An aspartate sits in a loop between a tryptophan and a lysine at this site on the AMP-activated protein kinase glycogen-binding domain-containing protein from a Thermoplasmatota archaeon. The binder is an antibody Fv. Every structure and outcome here is computed, and none comes from a measurement.

Target: MGRKGYKMKEDTVVFILEDHLDADEVFVVGNFMGWESGEKDWRMELVDGHWELEVEKDRLSGGFDEFTFVVDGEWLDADKDAENVNYCAGHGYRYVIE

Starting design: VH: EVQLVESGGGLVQPGGSLRLSCAASGFTSRSYSDHWVRQAPGKGLEWVASIHVNYGDTYYADSVKGRFTISADTSKNTAYLQMNSLRAEDTAVYYCARDSGINMEYWGQGTLVTVSS VL: DIQMTQSPSSLSASVGDRVTITCRASQRVDWNDEVAWYQQKPGKAPKLLIYSNSNLQSGVPSRFSGSRSGTDFTLTISSLQPEDFATYYCQQPDYGNQITFGQGTKVEIK

A model of the two together, with the target as the first chain:
């Protein structure tokens, strides 16, 4: 199983969630924005059967980043079987951007 | 409304065993961590053990490794702490706490464990 | 293991005072420090106030705030109220899948 949760482009990163298609709202949360859910700049859009959000790379920390999704207020675990996943004590699994 | 209720505390002799339970109600998330945090009389908070129930991962403080076992029964919305080989220094109020994404946002009121001859 | 050292260990203050409590990590936690702050009153369970350094938990009054500078993490109460007399703990996920609490700061009425 490969890397999940995002795709890297030349100048942007696209966050991708391929399930929870019946949700009302989905947000990205990560170290690069302080882990606060409900931030409008981090709200995803439902596009062609998946949730996505494209942001400029300079919105990230420029180093090792972690993130997950919040779906209708519920914090998701990253897919444990993906190659890009870390466990954070007490919080669960998060996707990694390197 | 989310509630956590601990039970199973009591008086036990050194070398004995106890099993604590943490029953949750009003909670509907499928992914969360349950924690046991203890507080000796007049002392601060000390983390003891955690279970992340989505995948079943368990973690322990060094002071309790090999003696304590955390587990959960998600069908009963209940976490457990099996405490074996108890020592006087394990005397404390034991809290359960639940983290559903941000940190230990839900706490029970604690159950007292006294380890004494 | 990371140790979290709180200062002061206790303080006395009056209603209306600005109170600052500091928690120092014994070493730099890589790029992703996430300190929480808890309030505990005698005979009661702890209550989460702040998560991820500066995010206010739902239902917590806005007079509470948190900040970070390097390995120093700060809880501030901008105008102390009678219900704020309690013991405060910082907490951080530790390296090696451990969780560490500070030793506590008792805030007492002057």
């Amino acid at each position: 199983m490969g890397r999940k949760g995002y795709k890297m482009k030349e100048d942007t990163v696209v966050f991708i969630l391929e399930d929870h298609l019946d949700a009302d709202e989905v947000f990205v949360v990560g170290n690069f924005m302080g882990w606060e859910s409900g931030e409008k700049d981090w709200r995803m859009e439902l596009v062609d059967g998946h949730w996505e959000l494209e942001v400029e790379k300079d919105r990230l920390s420029g180093g090792f980043d972690e993130f997950t999704f919040v779906v209708d207020g519920e914090w998701l675990d990253a897919d444990k079987d993906a190659e890009n996943v870390n466990y954070c004590a007490g919080h669960g699994y998060r996707y990694v951007i390197e | 409304e989310v509630q956590l209720v601990e039970s199973g505390g009591g008086l036990v002799q050194p070398g004995g065993s106890l099993r604590l339970s943490c029953a949750a109600s009003g909670f509907t998330s499928r992914s969360y961590s349950d924690h046991w945090v203890r507080q000796a009389p007049g002392k601060g908070l000390e983390w003891v053990a955690s279970i992340h129930v989505n995948y079943g991962d368990t973690y322990y403080a060094d002071s309790v490794k090999g003696r304590f076992t955390i587990s959960a029964d998600t069908s009963k919305n209940t976490a457990y702490l099996q405490m074996n080989s108890l020592r006087a220094e394990d005397t404390a109020v034991y809290y359960c706490a639940r983290d559903s994404g941000i940190n230990m946002e839900y706490w029970g009121q604690g159950t007292l464990v006294t380890v004494s001859s | 293991d990371i140790q979290m050292t709180q200062s002061p260990s206790s303080l006395s203050a009056s209603v209306g005072d600005r109170v600052t409590i500091t928690c120092r990590a014994s070493q730099r936690v890589d790029w992703n420090d996430e300190v929480a702050w808890y309030q505990q009153k005698p005979g009661k369970a702890p209550k989460l106030l702040i998560y991820s350094n500066s995010n206010l938990q739902s239902g917590v009054p806005s007079r509470f705030s948190g900040s970070r500078s390097g390995t120093d993490f700060t809880l501030t109460i901008s105008s102390l109220q009678p219900e704020d007399f309690a013991t405060y703990y910082c907490q951080q996920p530790d390296y090696g899948n451990q969780i560490t609490f500070g030793q506590g700061t008792k805030v007492e009425i002057k």

Numbering runs sequentially along each chain. Antibody residues are marked heavy or light, and unmarked residues belong to the target. Each mutant is made from and compared with the baseline, the best design so far.

## Mutant 1

What do heavy S100L and N103S in CDR-H3 do together with light P93V in CDR-L3?

Result: Predicted stability is essentially unchanged, and the baseline stays. Light Val93 keeps the proline's contact with Cys88 and adds Ala89, while the shorter heavy Ser103 loosens the contact with His91. Heavy position 100 only grazes Trp75 either way. The gain and loss may cancel.

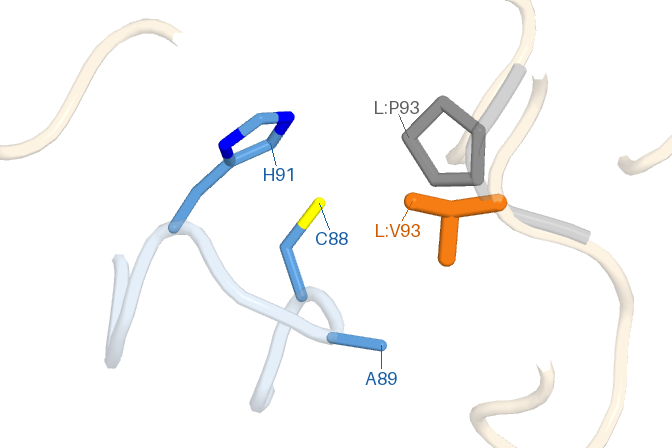
Light P93V, with the old side chain gray, the new one orange, and target Cys88, Ala89 and His91 blue. In every panel, a dashed line is a polar contact in that particular model; some don't hold up in repeat predictions, and the text doesn't count them.

## Mutant 2

How do heavy H52D in CDR-H2 and light Q57L in CDR-L2 fare?

Result: They are predicted to destabilize the complex. Heavy His52 hydrogen-bonds to Asp77 and rests against Tyr87, Gly92 and Tyr93. Aspartate gives up these contacts and puts a negative charge beside Asp77. This seems the likelier cause, since light position 57 has no lasting target contact.

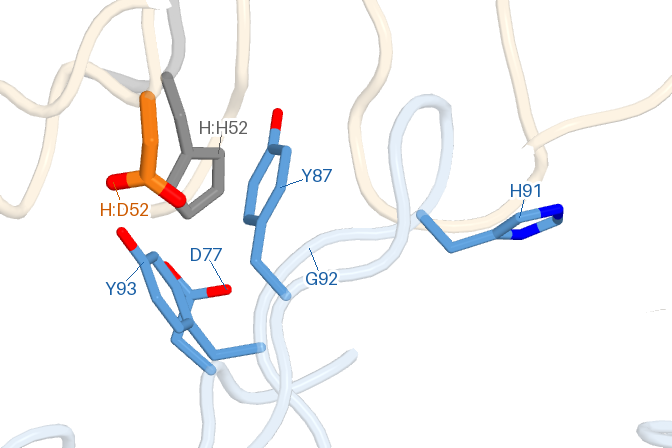
Heavy H52D beside target Asp77, Tyr87, Gly92 and Tyr93.

## Mutant 3

What follows from heavy Y55I in CDR-H2 and light N32D in CDR-L1?

Result: The pair is predicted to destabilize the complex severely, leaving no reliable pose. In the baseline, heavy Tyr55 lies against Asp77, Lys80 and Tyr93 and hydrogen-bonds to the backbone of Ala78 and Lys80, which an isoleucine side chain cannot do. Light Asn32 hydrogen-bonds to Glu66, which aspartate might repel.

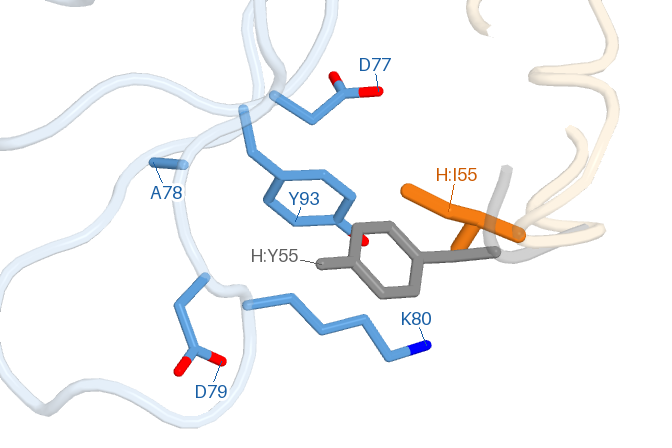
Heavy Y55I beside target Asp77, Ala78, Lys80 and Tyr93.

## Mutant 4

What about heavy S29L in CDR-H1, heavy Y55Q, and light N97D in CDR-L3?

Result: This set is predicted to destabilize the complex. Heavy Gln55 still meets Lys80 and Tyr93 but lacks the tyrosine's hydrogen bonds and Asp77 contact, and light Asp97 loses the asparagine's contact with Tyr87. Heavy Leu29 fits more closely against Glu74, apparently too little to compensate.

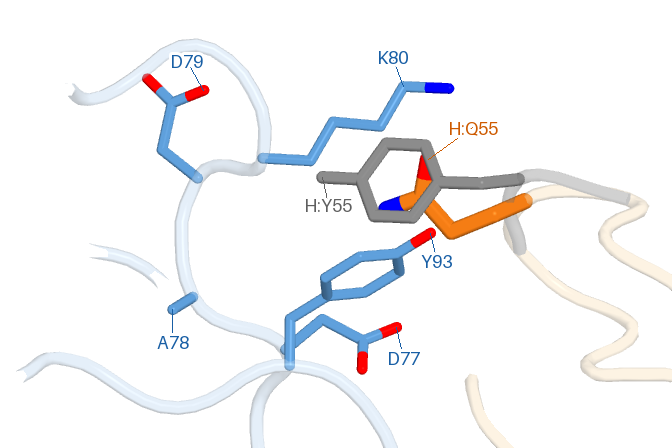
Heavy Y55Q beside target Asp77, Lys80 and Tyr93.

## Mutant 5

How does the complex respond to heavy D57Y in CDR-H2 and light E34W in CDR-L1?

Result: Strong destabilization is predicted, and the antibody cannot be placed with confidence. Both original carboxylates have partners: heavy Asp57 forms a salt bridge with Lys80 and a hydrogen bond with Tyr93, and light Glu34 does likewise with Arg94 and Trp35. Aromatic rings remove these charge pairs and may crowd the interface.

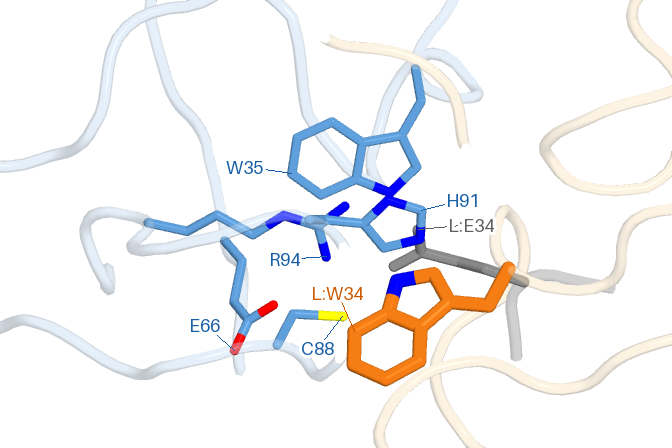
Light E34W laid onto the baseline pose, near target Trp35, Glu66 and Arg94.

## Mutant 6

What happens with heavy S31P in CDR-H1, heavy Y55F, and light Y51H in the framework?

Result: They are predicted to destabilize the complex greatly, with no dependable pose. Proline lacks the hydrogen-bond donors that heavy Ser31 can offer Asp77, and phenylalanine lacks the hydroxyl that probably links heavy Tyr55 to the target backbone. Light Tyr51 only skims Trp35 and Glu36. The effects cannot be separated.

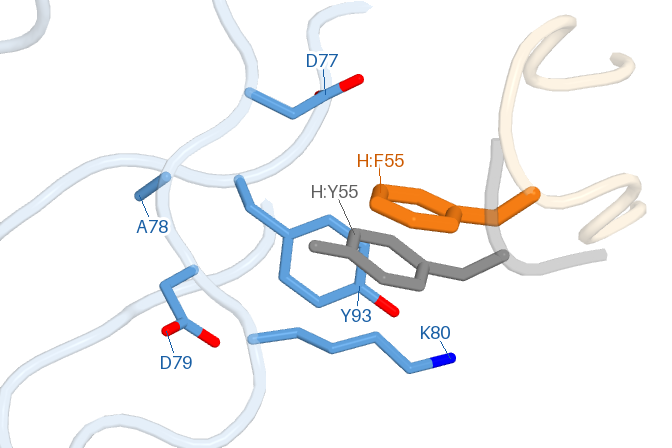
Heavy Y55F beside target Ala78, Lys80 and Tyr93.

## Mutant 7

What do light N32K and E34A, both in CDR-L1, do?

Result: Together they are predicted to destabilize the complex. Light Lys32 might be expected to pair with Glu66, but it loses the asparagine's hydrogen bond and finds no steady partner. Light Ala34 gives up Trp35 and the Arg94 salt bridge. New hydrogen bonds from the heavy chain to His91 and Arg94 do not appear to cover the loss.

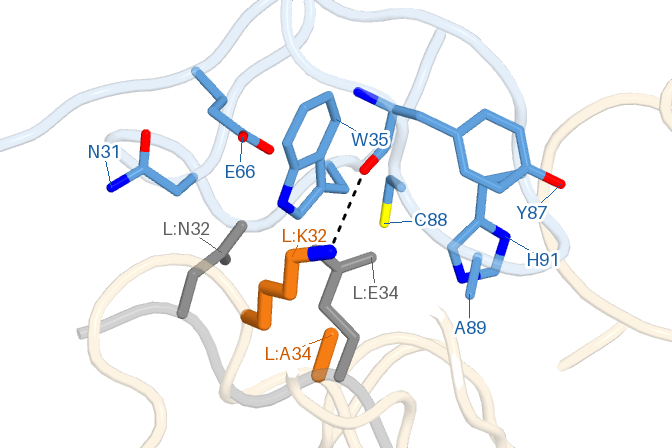
Light E34A and N32K near target Trp35 and Glu66.

## Mutant 8

How do heavy S29F, N54R and G101L, one in each heavy CDR, fare?

Result: They are predicted to stabilize the complex, and all three enter the baseline. Where glycine barely reaches the target, heavy Leu101 nestles against Trp75, Leu76, Asp77 and His91. Heavy Phe29 settles against Glu74, while heavy Arg54 loses the asparagine's hydrogen bond to Asp77. The added packing plausibly outweighs this and the contacts lost at Gly90 and Gly92, though no substitution is tested alone.

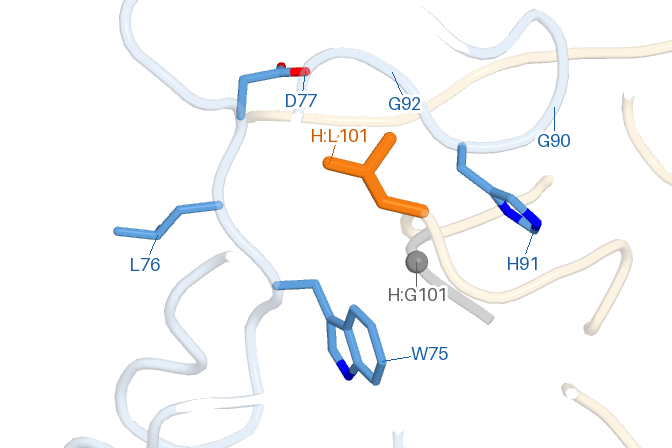
Heavy G101L among target Trp75, Leu76, Asp77 and His91.

## Mutant 9

What follows from heavy N103P, light W31R in CDR-L1 and light N55R in CDR-L2?

Result: The trio is predicted to destabilize the complex sharply, and no trustworthy pose emerges. In the baseline, light Trp31 lies against Phe64 and Glu66, and light Asn55 hydrogen-bonds to the backbone of Gly34 and Trp35. Heavy Asn103 hardly touches His91, but proline could distort CDR-H3. The cause remains unresolved.

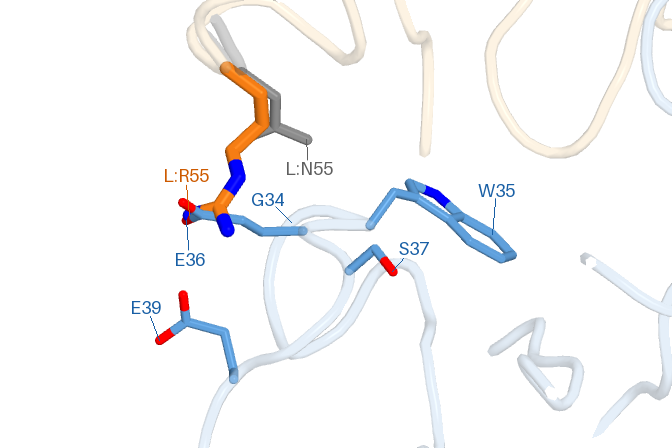
Light N55R laid onto the baseline pose, near target Gly34, Trp35 and Glu36.

## Mutant 10

What about heavy D57S with light D94T in CDR-L3?

Result: A large destabilization is predicted, with the pose left uncertain. Heavy Asp57 hydrogen-bonds to Tyr93, while light Asp94 touches Cys88 and hydrogen-bonds to the Ala89 backbone. Small neutral hydroxyl groups may be poor replacements for one or both carboxylates.

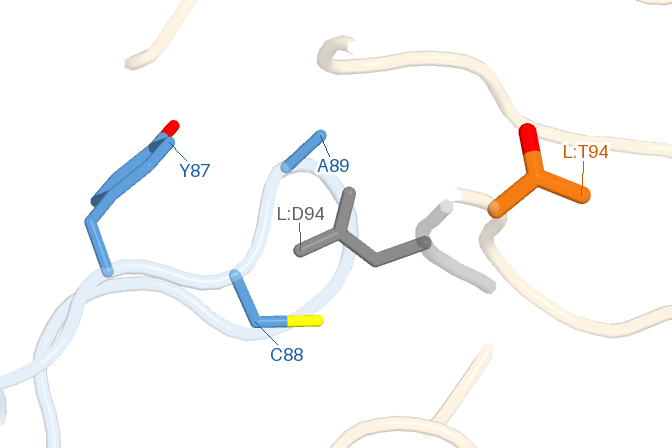
Light D94T laid onto the baseline pose, near target Tyr87, Cys88 and Ala89.

## Mutant 11

What do heavy S33A in CDR-H1 and heavy N103G do?

Result: They are predicted to destabilize the complex. The original residues only brush Ala89 and His91, so direct contacts explain little. The cost may be indirect: heavy Leu101 loses Leu76 and light Trp31 loses Glu66, although heavy Arg30 gains a salt bridge with Glu74.

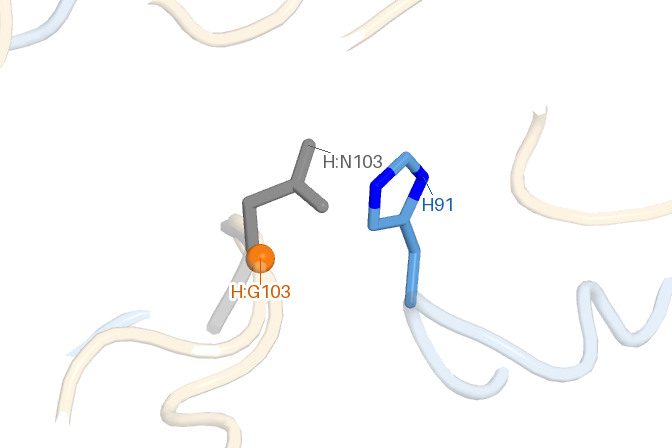
Heavy N103G beside target His91.

## Mutant 12

How do heavy F29S, heavy H52D and light W31R fare together?

Result: They are predicted to destabilize the complex markedly. Heavy Asp52 again replaces a hydrogen bond to Asp77 with a like charge, and heavy Ser31 also loses its bond to that residue. Heavy Ser29 trades packing on Glu74 for a hydrogen bond, and light Arg31 trades Phe64 for a salt bridge with Glu66. These polar gains seem insufficient here.

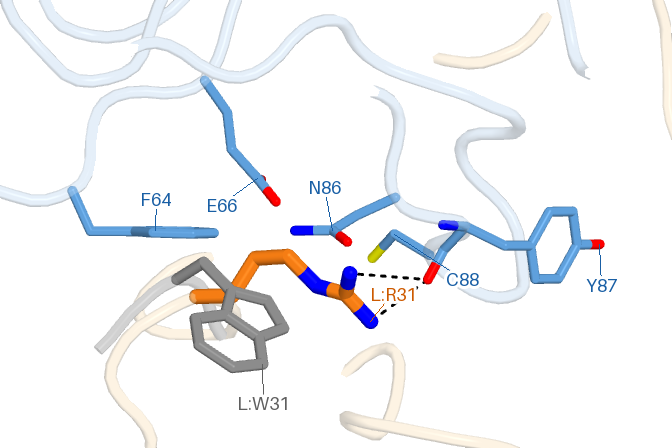
Light W31R near target Phe64 and Glu66.

## Mutant 13

What happens with heavy V53I in CDR-H2, heavy L101G, and light L56R in CDR-L2?

Result: This mutant is predicted to destabilize the complex strongly. Returning heavy position 101 to glycine removes the packing against Trp75, Leu76, Asp77 and His91, although heavy Tyr55 and Asp57 regain bonds to Lys80. The other two positions make no stable target contact, so losing the leucine is the likeliest cause.

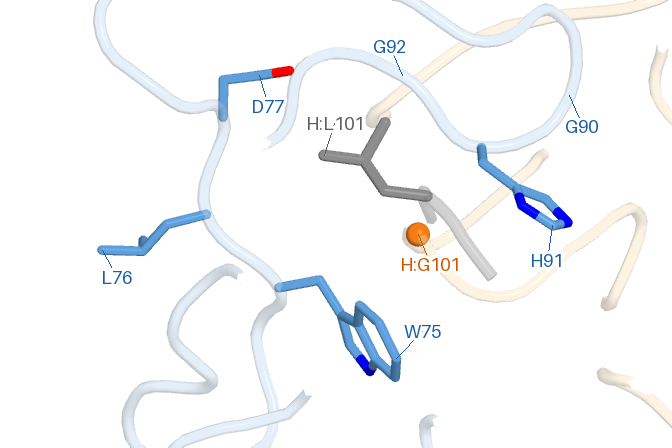
Heavy L101G among target Trp75, Leu76, Asp77 and His91.

## Mutant 14

What does heavy S33I do alongside light W31R?

Result: The pair is predicted to stabilize the complex, and both are carried forward. Heavy Ile33 brings a branched nonpolar side chain against His91, where serine scarcely meets the target. Light Arg31 exchanges aromatic packing for a salt bridge with Glu66. That arginine also appears in mutants 9 and 12, so its own contribution is uncertain.

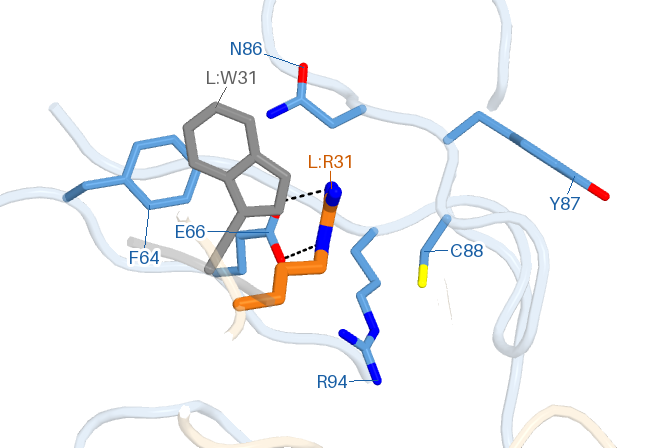
Light W31R near target Phe64, Glu66 and Arg94.

## Mutant 15

What follows from heavy L101N and light P93L?

Result: They are predicted to destabilize the complex. Heavy Asn101 hydrogen-bonds to Asp77 and the Trp75 backbone but retains the leucine's packing only at His91. Light Leu93 spreads along Cys88 to His91, while neighbouring light Asp94 loses its packing there. Polar bonds may not repay the lost nonpolar contact, though either substitution could be responsible.

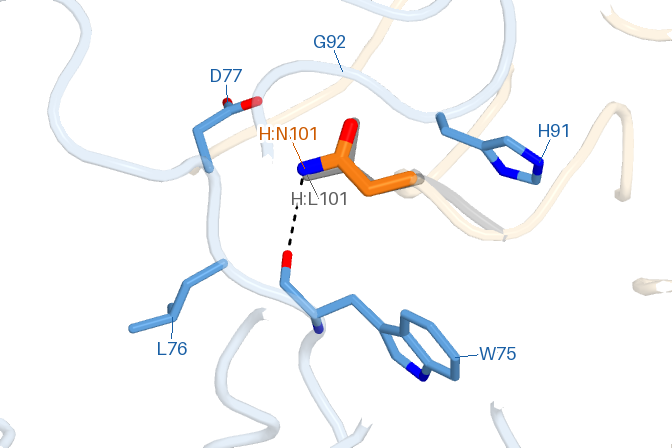
Heavy L101N among target Trp75, Leu76, Asp77 and His91.

## Mutant 16

How does heavy H52D fare with light N55L?

Result: The combination is predicted to stabilize the complex and becomes the baseline. The direct contacts do not explain this: heavy Asp52 still faces the negative Asp77, and light Leu55 keeps Glu36 but loses the hydrogen bonds to Gly34 and Trp35. Adjustments nearby may matter, as heavy Arg54 bonds to the Asp77 backbone, heavy Ile33 reaches Tyr87, and heavy Ser31 switches from Asp77 to Glu74.

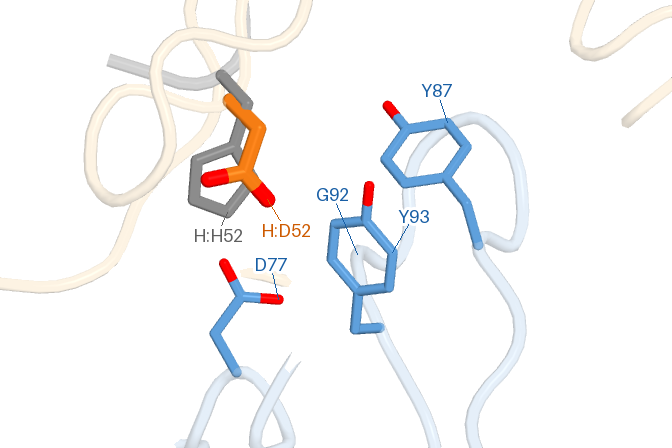
Heavy H52D beside target Asp77, Tyr87, Gly92 and Tyr93.

## Mutant 17

What do the adjacent substitutions heavy S100D and L101F do?

Result: They are predicted to destabilize the complex severely, and no credible pose remains. Phenylalanine may be too bulky for the space that heavy Leu101 fills between Trp75 and His91. Heavy Ser100 only grazes Trp75, but aspartate there adds negative charge near an acidic target loop.

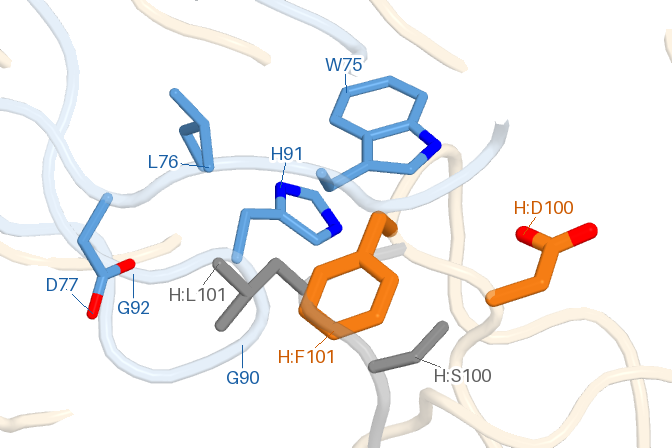
Heavy L101F and S100D near target Trp75, Leu76, Asp77 and His91.

## Mutant 18

What happens with heavy R30S and I33S, both in CDR-H1?

Result: The pair is predicted to destabilize the complex greatly, and the pose shifts. Heavy position 30 loses its backbone hydrogen bond to Glu74. Heavy Ser33 merely brushes Tyr87, whereas isoleucine lies against Tyr87, Gly90 and His91. Together the original residues probably help seat this loop.

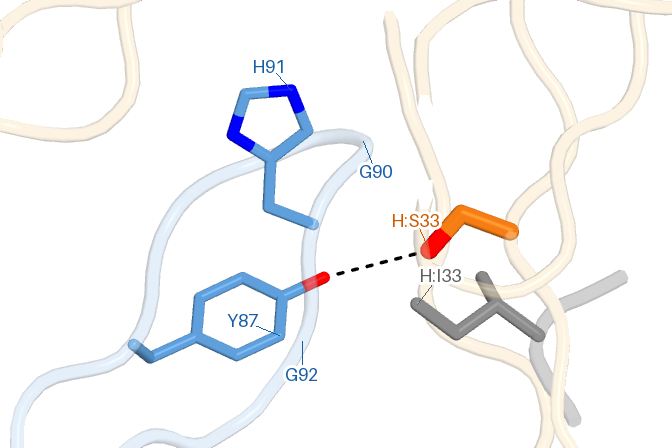
Heavy I33S beside target Tyr87, Gly90 and His91.

## What the predictions favor

The best design is mutant 16, predicted to form a far more stable complex than the start, with a confidently modelled interface. It carries heavy S29F, S33I, H52D, N54R and G101L, and light W31R and N55L.

Final design: VH: EVQLVESGGGLVQPGGSLRLSCAASGFTFRSYIDHWVRQAPGKGLEWVASIDVRYGDTYYADSVKGRFTISADTSKNTAYLQMNSLRAEDTAVYYCARDSLINMEYWGQGTLVTVSS VL: DIQMTQSPSSLSASVGDRVTITCRASQRVDRNDEVAWYQQKPGKAPKLLIYSNSLLQSGVPSRFSGSRSGTDFTLTISSLQPEDFATYYCQQPDYGNQITFGQGTKVEIK

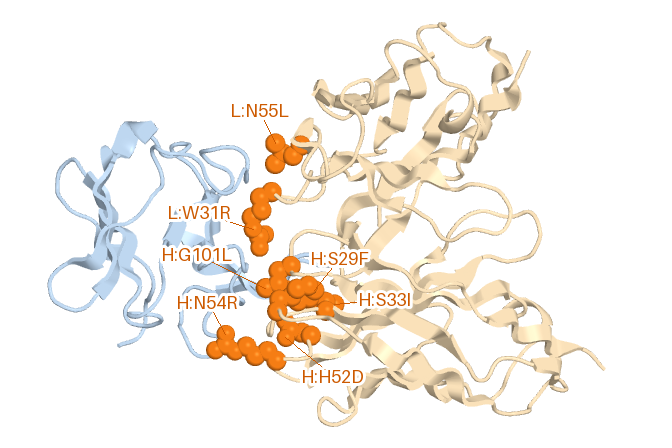
The whole final complex, with the target pale blue, the antibody pale orange, and side chains that differ from the start as orange spheres.

The predictions favor medium-sized aliphatic side chains around His91: leucine at heavy 101, reaching Trp75 and Leu76, and isoleucine at heavy 33, reaching Tyr87. Beside these, they favor tyrosine at heavy 55 and aspartate at heavy 57 to engage Lys80 and Tyr93, with heavy Phe29 and Arg30 against Glu74. Light Glu34 supplies the contact with Trp35 and a countercharge for Arg94, and light Arg31 can pair with Glu66.

The predictions disfavor mutants that replace heavy Tyr55, remove the carboxylate at heavy 57 or light 34, shrink heavy 33, or put glycine, asparagine or phenylalanine at heavy 101. Each of these lessons is inferred from combined substitutions. Heavy Asp52 and light Arg31 occur in both predicted gains and predicted losses, so they are best judged together with the substitutions that accompany them.